# Designing a minibinder for a CENP-V/GFA domain-containing protein

The target is a CENP-V/GFA domain-containing protein from leotiomyceta.

Target sequence: MASSPPSTLTGNPNSHDPSSFSSSLSATCLCKAIRVTINDNELFTRPRGHLCHCANCRKVAGSYVSSNLAIEKEKVVVDDPQAKMRVYVDLETGSGKKVERCFCGTCGNPIMSIAEIFPTMVIVKMGMFPRIPQPECESFALHRHPWQGRHGDLTQFEIVRGGKKLGE

Starting binder: SEVDENIEYFKKNAKRPEDVMAFAQYAGAMVQAGKYDDAERILEALIAMPNVPKADKEALSNFLKEVRERKRQ

Here is the predicted structure of the unmutated complex.
Amino acid sequence: MASSPPSTLTGNPNSHDPSSFSSSLSATCLCKAIRVTINDNELFTRPRGHLCHCANCRKVAGSYVSSNLAIEKEKVVVDDPQAKMRVYVDLETGSGKKVERCFCGTCGNPIMSIAEIFPTMVIVKMGMFPRIPQPECESFALHRHPWQGRHGDLTQFEIVRGGKKLGE
Amino acid sequence: SEVDENIEYFKKNAKRPEDVMAFAQYAGAMVQAGKYDDAERILEALIAMPNVPKADKEALSNFLKEVRERKRQ
């Protein structure tokens, strides 16, 4: 039998050539009310994202892991003409400083988080994007379930990125 | 100490804003563990770093003030 070509189903990230996102990457939330655009010239050529296994990230993502991009707020445009974005002010953080967790009030799609301790940055929730740039590391890797593996050769931090590495 | 080694590593290698932010999250982890002396040292190093935006330095300074308050209690 002749082999089938690769899938062309809607939402297949491999159908999107990274070169088409050389200066920007956009996505909408599930109901399309909110558009998020990341303006960066190196998004797919210089990895800067991370996978987080902490409980709060898992709750927000509705998944065993959250795909995050910590990036300068000035590089991120949120287009919300119907004012559907809602903010949950999370005060139950390890530092005691707030984290604003932004989501679509219509469809529930997580959008981004903004930490009080670093106000010039946002943490974009990458699951809504048509192709996700390869992350460079995993945080809270110690909190992985026993049935989880590692994601390729990504650097694994026991807790926060930049801290103690798993197995060291 | 391991924290001091990590501080030295961050000071030498943290080039990008997300690296600096990770260093700040490290301080948060120390607070969560009740290691306020470690958190203080990390925050002091962060505030001293060049090219940290003014708004971020202000936020980190406020956090440092709170950590010092917790140490005295």

All structures and binding effects described here are computed, not measured.

## P17H and A59N

Q: The binder's P17, in helix 2, touches target E72 and M121, while its A59, in helix 4, touches target I117 and P119. What happens with histidine and asparagine in their places?

A: Predicted binding is much weaker, so the starting design remains the reference, the best design so far and the base for the next mutant. H17 keeps only M121. N59 hydrogen-bonds to the target backbone at E116 and I117 but loses P119. The new bonds may not repay the lost packing, though neither substitution can be blamed alone.

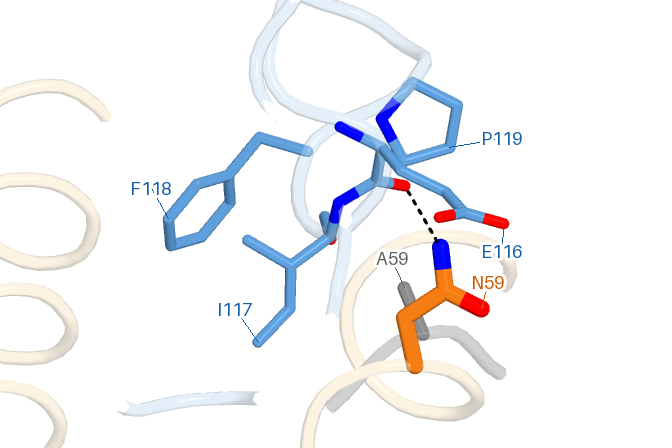
A59N beside target E116, I117, F118 and P119, with the old side chain gray, the new one orange and target residues blue. Only one of the repeated predictions is pictured each time, with dashes for its possible hydrogen bonds; the text counts only contacts that most of the models share.

## A24L and Y26I

Q: In binder helix 2, A24 rests against target F118 and Y26 against target V160. How do leucine and isoleucine fare there?

A: This mutant is far inferior by the score and is dropped. L24 reaches target I117 as well as F118, and I26 still meets V160, so the contacts do not explain the loss.

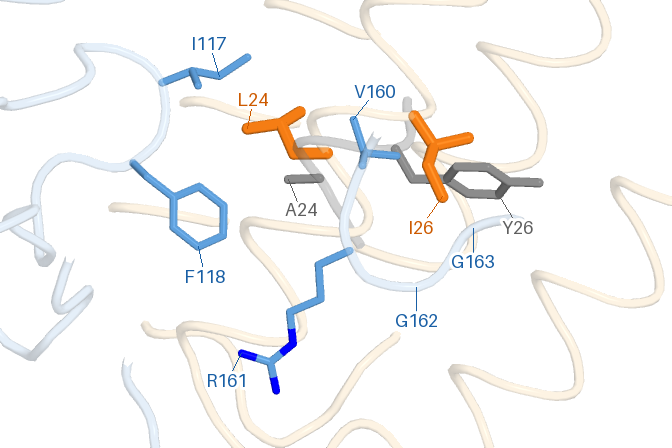
A24L and Y26I with target I117, F118 and V160 through G163.

## D56T and E66W

Q: In binder helix 4, D56 touches target F118 and hydrogen-bonds to both the backbone and side chain of target T120. Binder E66 forms a salt bridge with target K97. What follows from threonine and tryptophan?

A: The result is a much poorer predicted binder, and the reference stays. T56 keeps F118 but loses T120, while W66 leaves K97 for target G94 and S95. Either lost polar interaction could contribute.

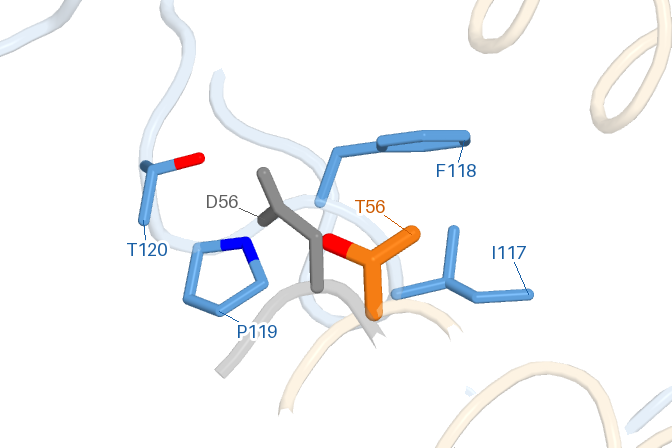
D56T beside target I117, F118, P119 and T120.

## D56P

Q: What if binder D56, the partner of target F118 and T120, changes alone to proline?

A: The mutant is expected to be a weaker binder and is set aside. P56 touches only F118, and the binder shifts on the target. Proline's side chain cannot hydrogen-bond to T120, and its ring may also disturb the helix.

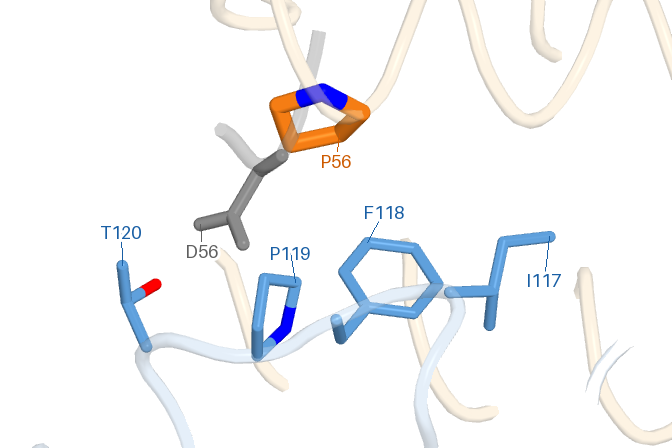
D56P with the target loop from I117 to T120.

## E66Q

Q: Binder E66 pairs with the positive charge of target K97. What does glutamine, similar in shape but neutral, do?

A: Predicted binding is about the same, and the reference keeps E66. Q66 still lies against K97 and hydrogen-bonds to it, suggesting that the charge is dispensable.

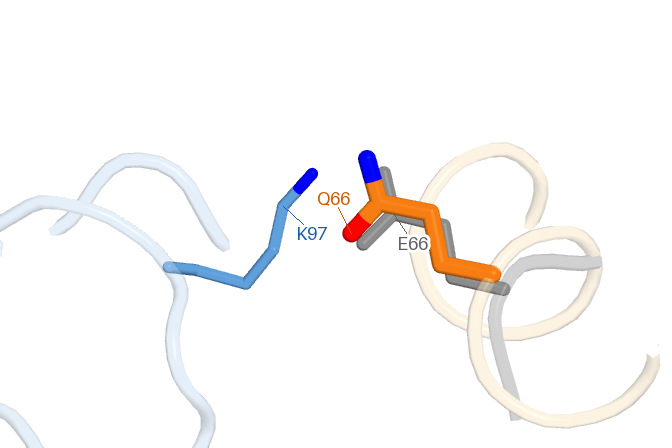
E66Q next to target K97.

## F10M

Q: F10, in binder helix 1, lies against target G162. How does a flexible methionine compare with the ring?

A: The two are about level by the score, so F10 stays. M10 has no lasting target contact, but binder F23 now meets G162, which may compensate.

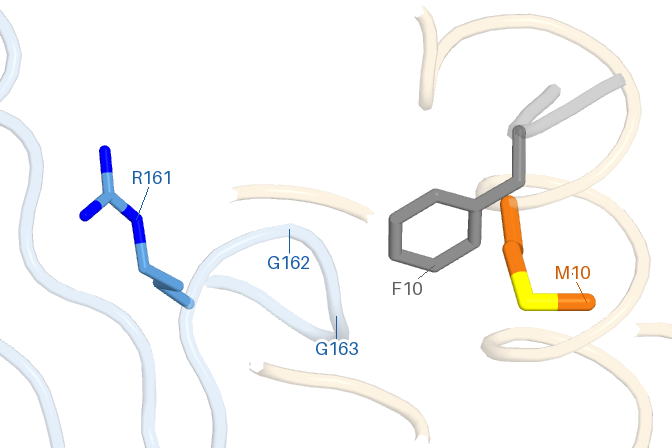
F10M near target R161, G162 and G163.

## D56S

Q: Binder D56 hydrogen-bonds to target T120 and touches target F118. What comes of substituting a small, polar serine?

A: Predicted binding is weaker, and D56 is retained. S56 keeps F118 and bonds to the backbone of target I117 instead of T120. Serine and proline both lose T120, which suggests that this particular attachment matters and polarity alone is insufficient.

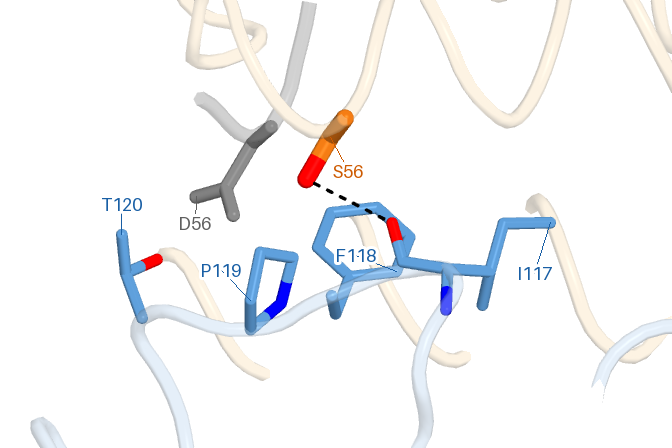
D56S with target I117, F118, P119 and T120.

## M21F

Q: M21, in binder helix 2, sits among target F118, M121 and I123. What is the effect of phenylalanine?

A: The mutant is a better predicted binder and becomes the reference. F21 keeps those neighbours and adds target A70 and A115, while binder V52 now touches F118. The broad, rigid ring probably fills this hydrophobic patch more completely than methionine does.

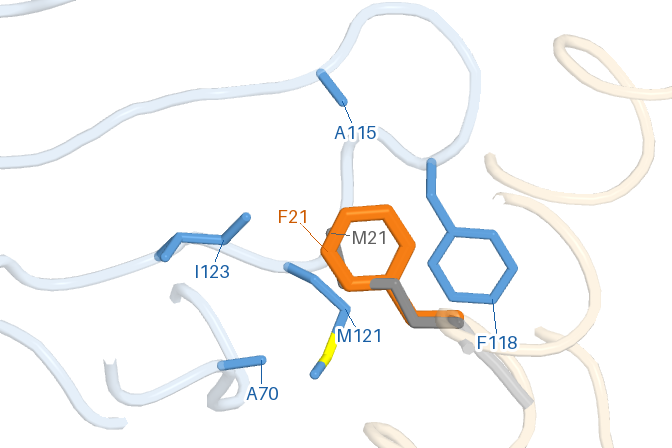
M21F among target A70, A115, F118, M121 and I123.

## R16Y and A55K

Q: Binder loop residue R16 forms a salt bridge with target E136, hydrogen-bonds to the backbone of target P47 and touches target R46. A55, in binder helix 4, grazes target P119 and T120. What do tyrosine and lysine bring?

A: Predicted binding is far weaker, and neither is kept. Neither new side chain holds a steady target contact. Losing arginine's polar interactions is a plausible cause, but this pair cannot separate the effects.

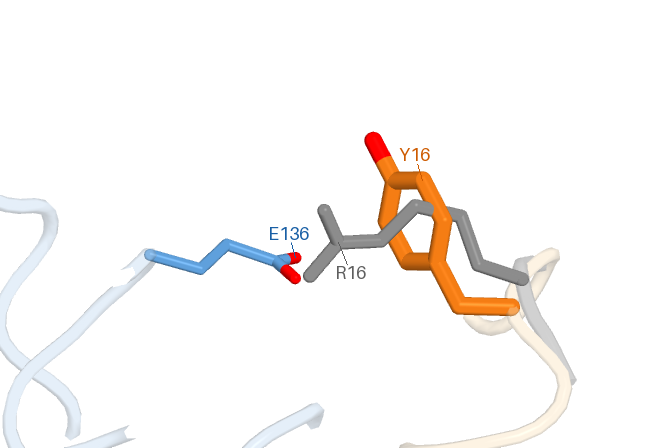
R16Y with target E136, the old binder overlaid on the new pose.

## A29Y

Q: A29, in binder helix 2, only brushes target V160. What happens with a much larger tyrosine?

A: Expected binding hardly changes, and the reference stands. Y29 reaches target I159, but that contact apparently adds little by itself.

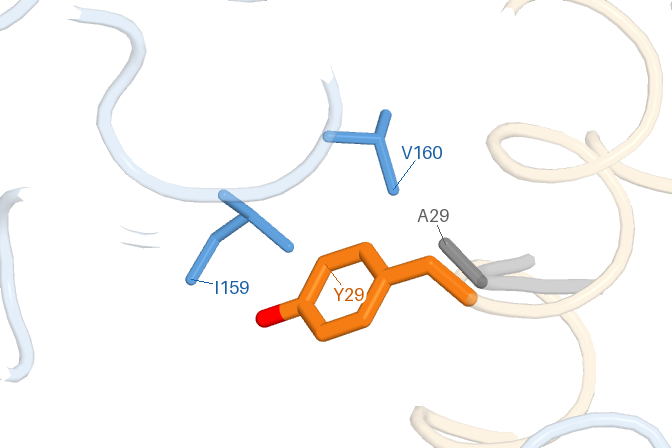
A29Y beside target I159 and V160.

## R16Y and A29Y

Q: Suppose tyrosines replace both binder R16, which bonds to target P47 and E136, and binder A29, at the edge of target V160. How does that compare?

A: By the score it is far inferior, so it is discarded. Y16 trades the arginine's interactions for a hydrogen bond to target T120, and Y29 finds no stable partner. Since A29Y alone is neutral, R16Y is the likelier cause.

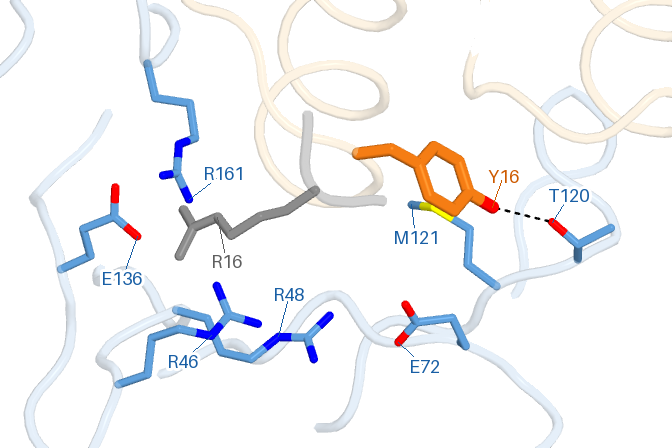
R16Y amid target residues including R46, T120, E136 and R161.

## Q32M and F63G

Q: Q32, in binder helix 2, touches target G94. F63, in binder helix 4, spans target S95, K97 and I117. What results from methionine and glycine?

A: This is a poorer predicted binder and is not carried forward. M32 moves to target T93, G63 only skims I117, and binder E66 loses its packing against K97. Removing the ring may leave a gap, and glycine may loosen the helix, but Q32M could share the responsibility.

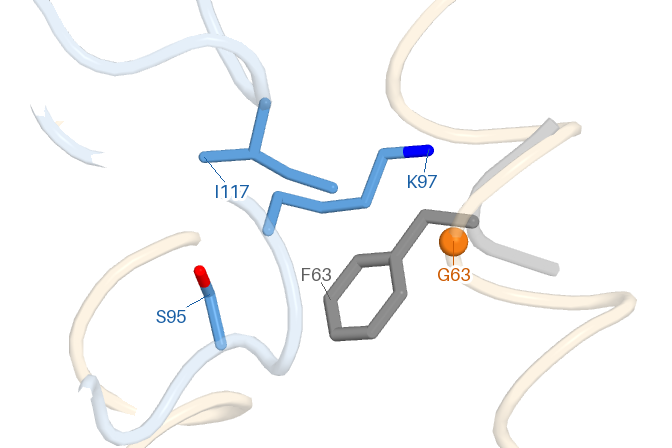
F63G with target S95, K97 and I117.

## R16E and D56Y

Q: Binder R16 pairs with target E136, and binder D56 bonds to target T120. What if the first becomes glutamate and the second tyrosine?

A: A much weaker binder is expected, and the reference is unchanged. The mutant cannot be placed reliably on the target, so its contacts are unknown. Repulsion from E136 and loss of the T120 bonds are only chemical guesses.

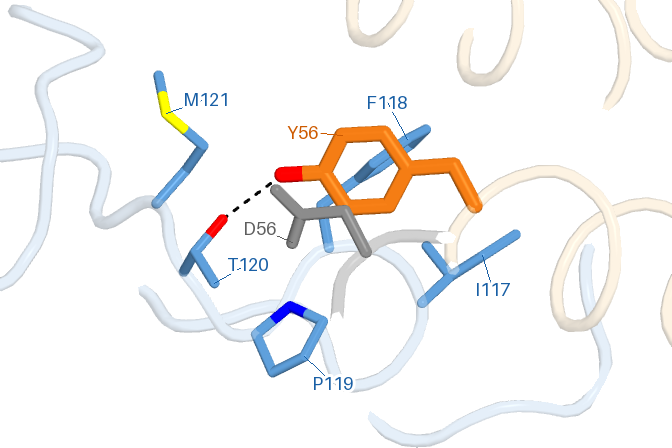
D56Y with the target stretch from I117 to M121.

## Y26L and Q32T

Q: Along binder helix 2, Y26 meets target V160 and Q32 meets target G94. How do the smaller leucine and threonine perform?

A: Predicted binding is essentially unchanged, and neither is adopted. Both keep the same partners, and binder R70 gains a hydrogen bond to the backbone of target S95. These contacts seem not to require the original side chains.

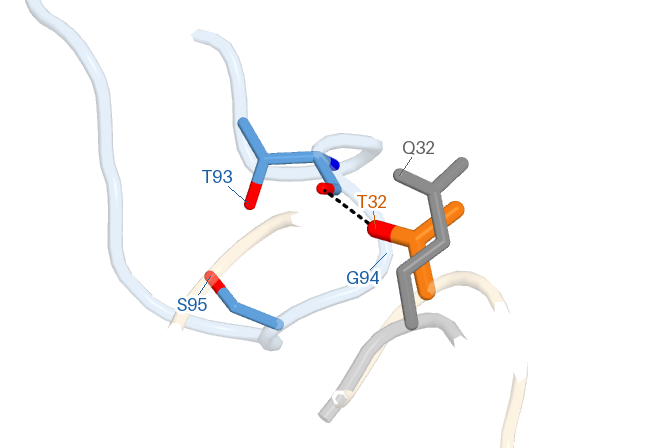
Q32T beside target T93, G94 and S95.

## R16Y

Q: Binder R16 bonds to target P47 and E136, yet also lies near the like charges of target R46 and R161. What does tyrosine do as the sole substitution?

A: It gives a much poorer predicted binder, so R16 stays. Y16 hydrogen-bonds to target T120, and binder K15 takes over the salt bridge to E136 without rescuing the design. Arginine's own interactions appear to outweigh any nearby repulsion.

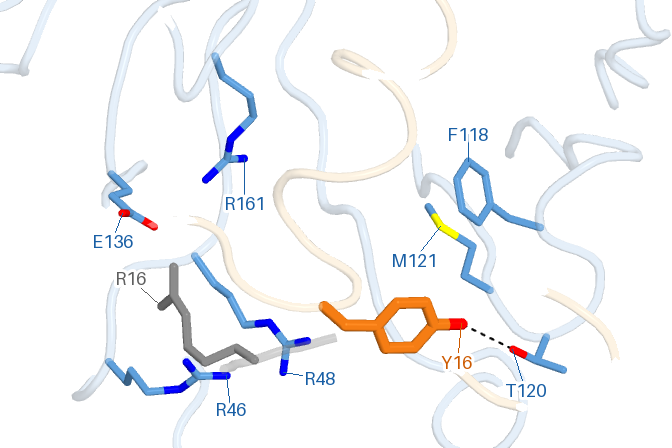
R16Y with target residues including R46, F118, T120 and E136.

## G28E and A29Y

Q: In binder helix 2, G28 makes only glancing contact with target G94 and S95, as A29 does with target V160. What happens with glutamate and tyrosine?

A: Predicted binding is stronger, and both substitutions join M21F in the reference. E28 hydrogen-bonds to the backbone of G94 and S95 and to the S95 side chain, and also touches target I117. Y29 lies against target F140 and I159. Binder R70 gains backbone bonds to G94 and S95, while binder F63 and E66 lose their packing against target K97.

A carboxylate can accept hydrogen bonds from backbone amides and a serine hydroxyl, which may explain its fit to this loop. Because A29Y alone is neutral, G28E seems necessary for the gain, though the two may cooperate.

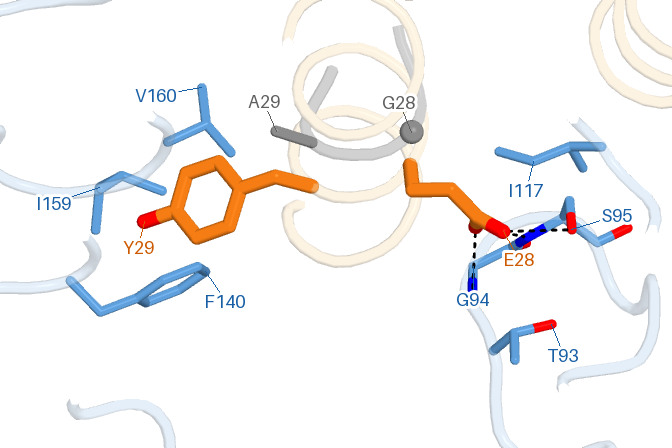
G28E and A29Y with target residues including G94, S95, I117, F140 and I159.

## N6Q

Q: N6, in binder helix 1, is just within reach of target G163 and K164. What does the longer amide of glutamine change?

A: The mutant roughly ties the reference by the score and is not kept. Q6 settles against G163, while binder R70 loses its backbone bond to target S95. These changes may be minor or may offset each other.

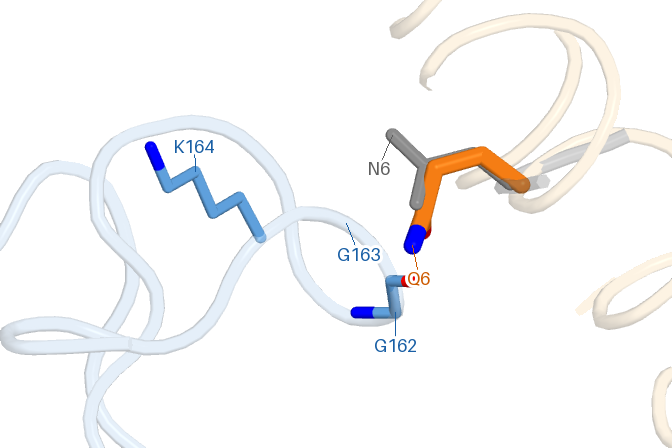
N6Q near target G162, G163 and K164.

## R16Y with E28 and Y29 present

Q: In the present reference, binder R16 still bonds to target P47 and E136. How does tyrosine fare in this setting?

A: Predicted binding is weaker, and arginine is retained. Y16 rests against target R46 without either bond, and binder F21 loses target A115. The penalty is smaller than before, but the likely reason is the same: tyrosine cannot reproduce arginine's polar interactions.

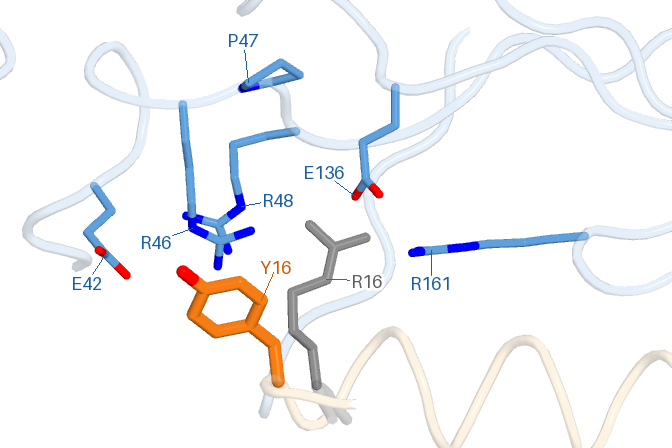
R16Y among target residues including R46, P47, R48 and E136.

## The final design and what the target wants

The best design carries M21F, G28E and A29Y, and is expected to be a much stronger binder than the starting one. Its interface is modelled with confidence.

Final binder: SEVDENIEYFKKNAKRPEDVFAFAQYAEYMVQAGKYDDAERILEALIAMPNVPKADKEALSNFLKEVRERKRQ

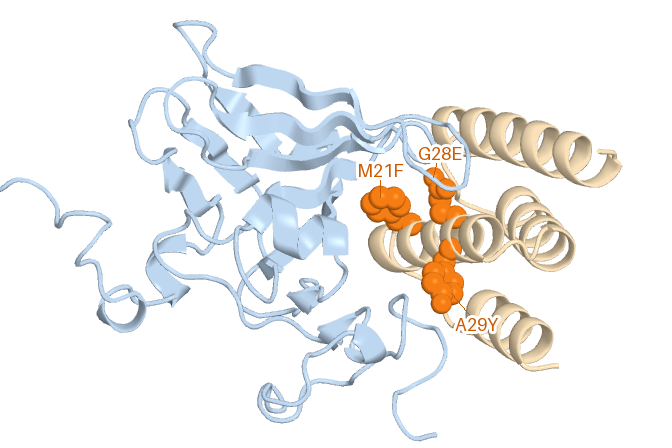
The whole final complex, with the target pale blue, the binder pale orange and the side chains that differ from the start as orange spheres.

The predictions favor an aromatic ring at binder position 21, filling the hydrophobic patch formed by target A70, A115, F118, M121 and I123. They also favor glutamate at 28, bonding to target G94 and S95, in combination with tyrosine at 29 against target F140 and I159.

Around this core, they favor keeping the binder's polar anchors: arginine at 16 for target P47 and E136, and aspartate at 56 for target T120. Binder F63 is probably worth keeping too, although that evidence comes from a paired substitution. Binder positions 6, 10, 26, 32 and 66 tolerate some modest changes with no predicted gain.

The predictions argue against tyrosine at 16 and proline or serine at 56. They also disfavor P17H with A59N, A24L with Y26I, D56T with E66W, Q32M with F63G, and R16E with D56Y. A new contact does not guarantee stronger predicted binding: the gains here come from extending the interface while both anchors stay in place.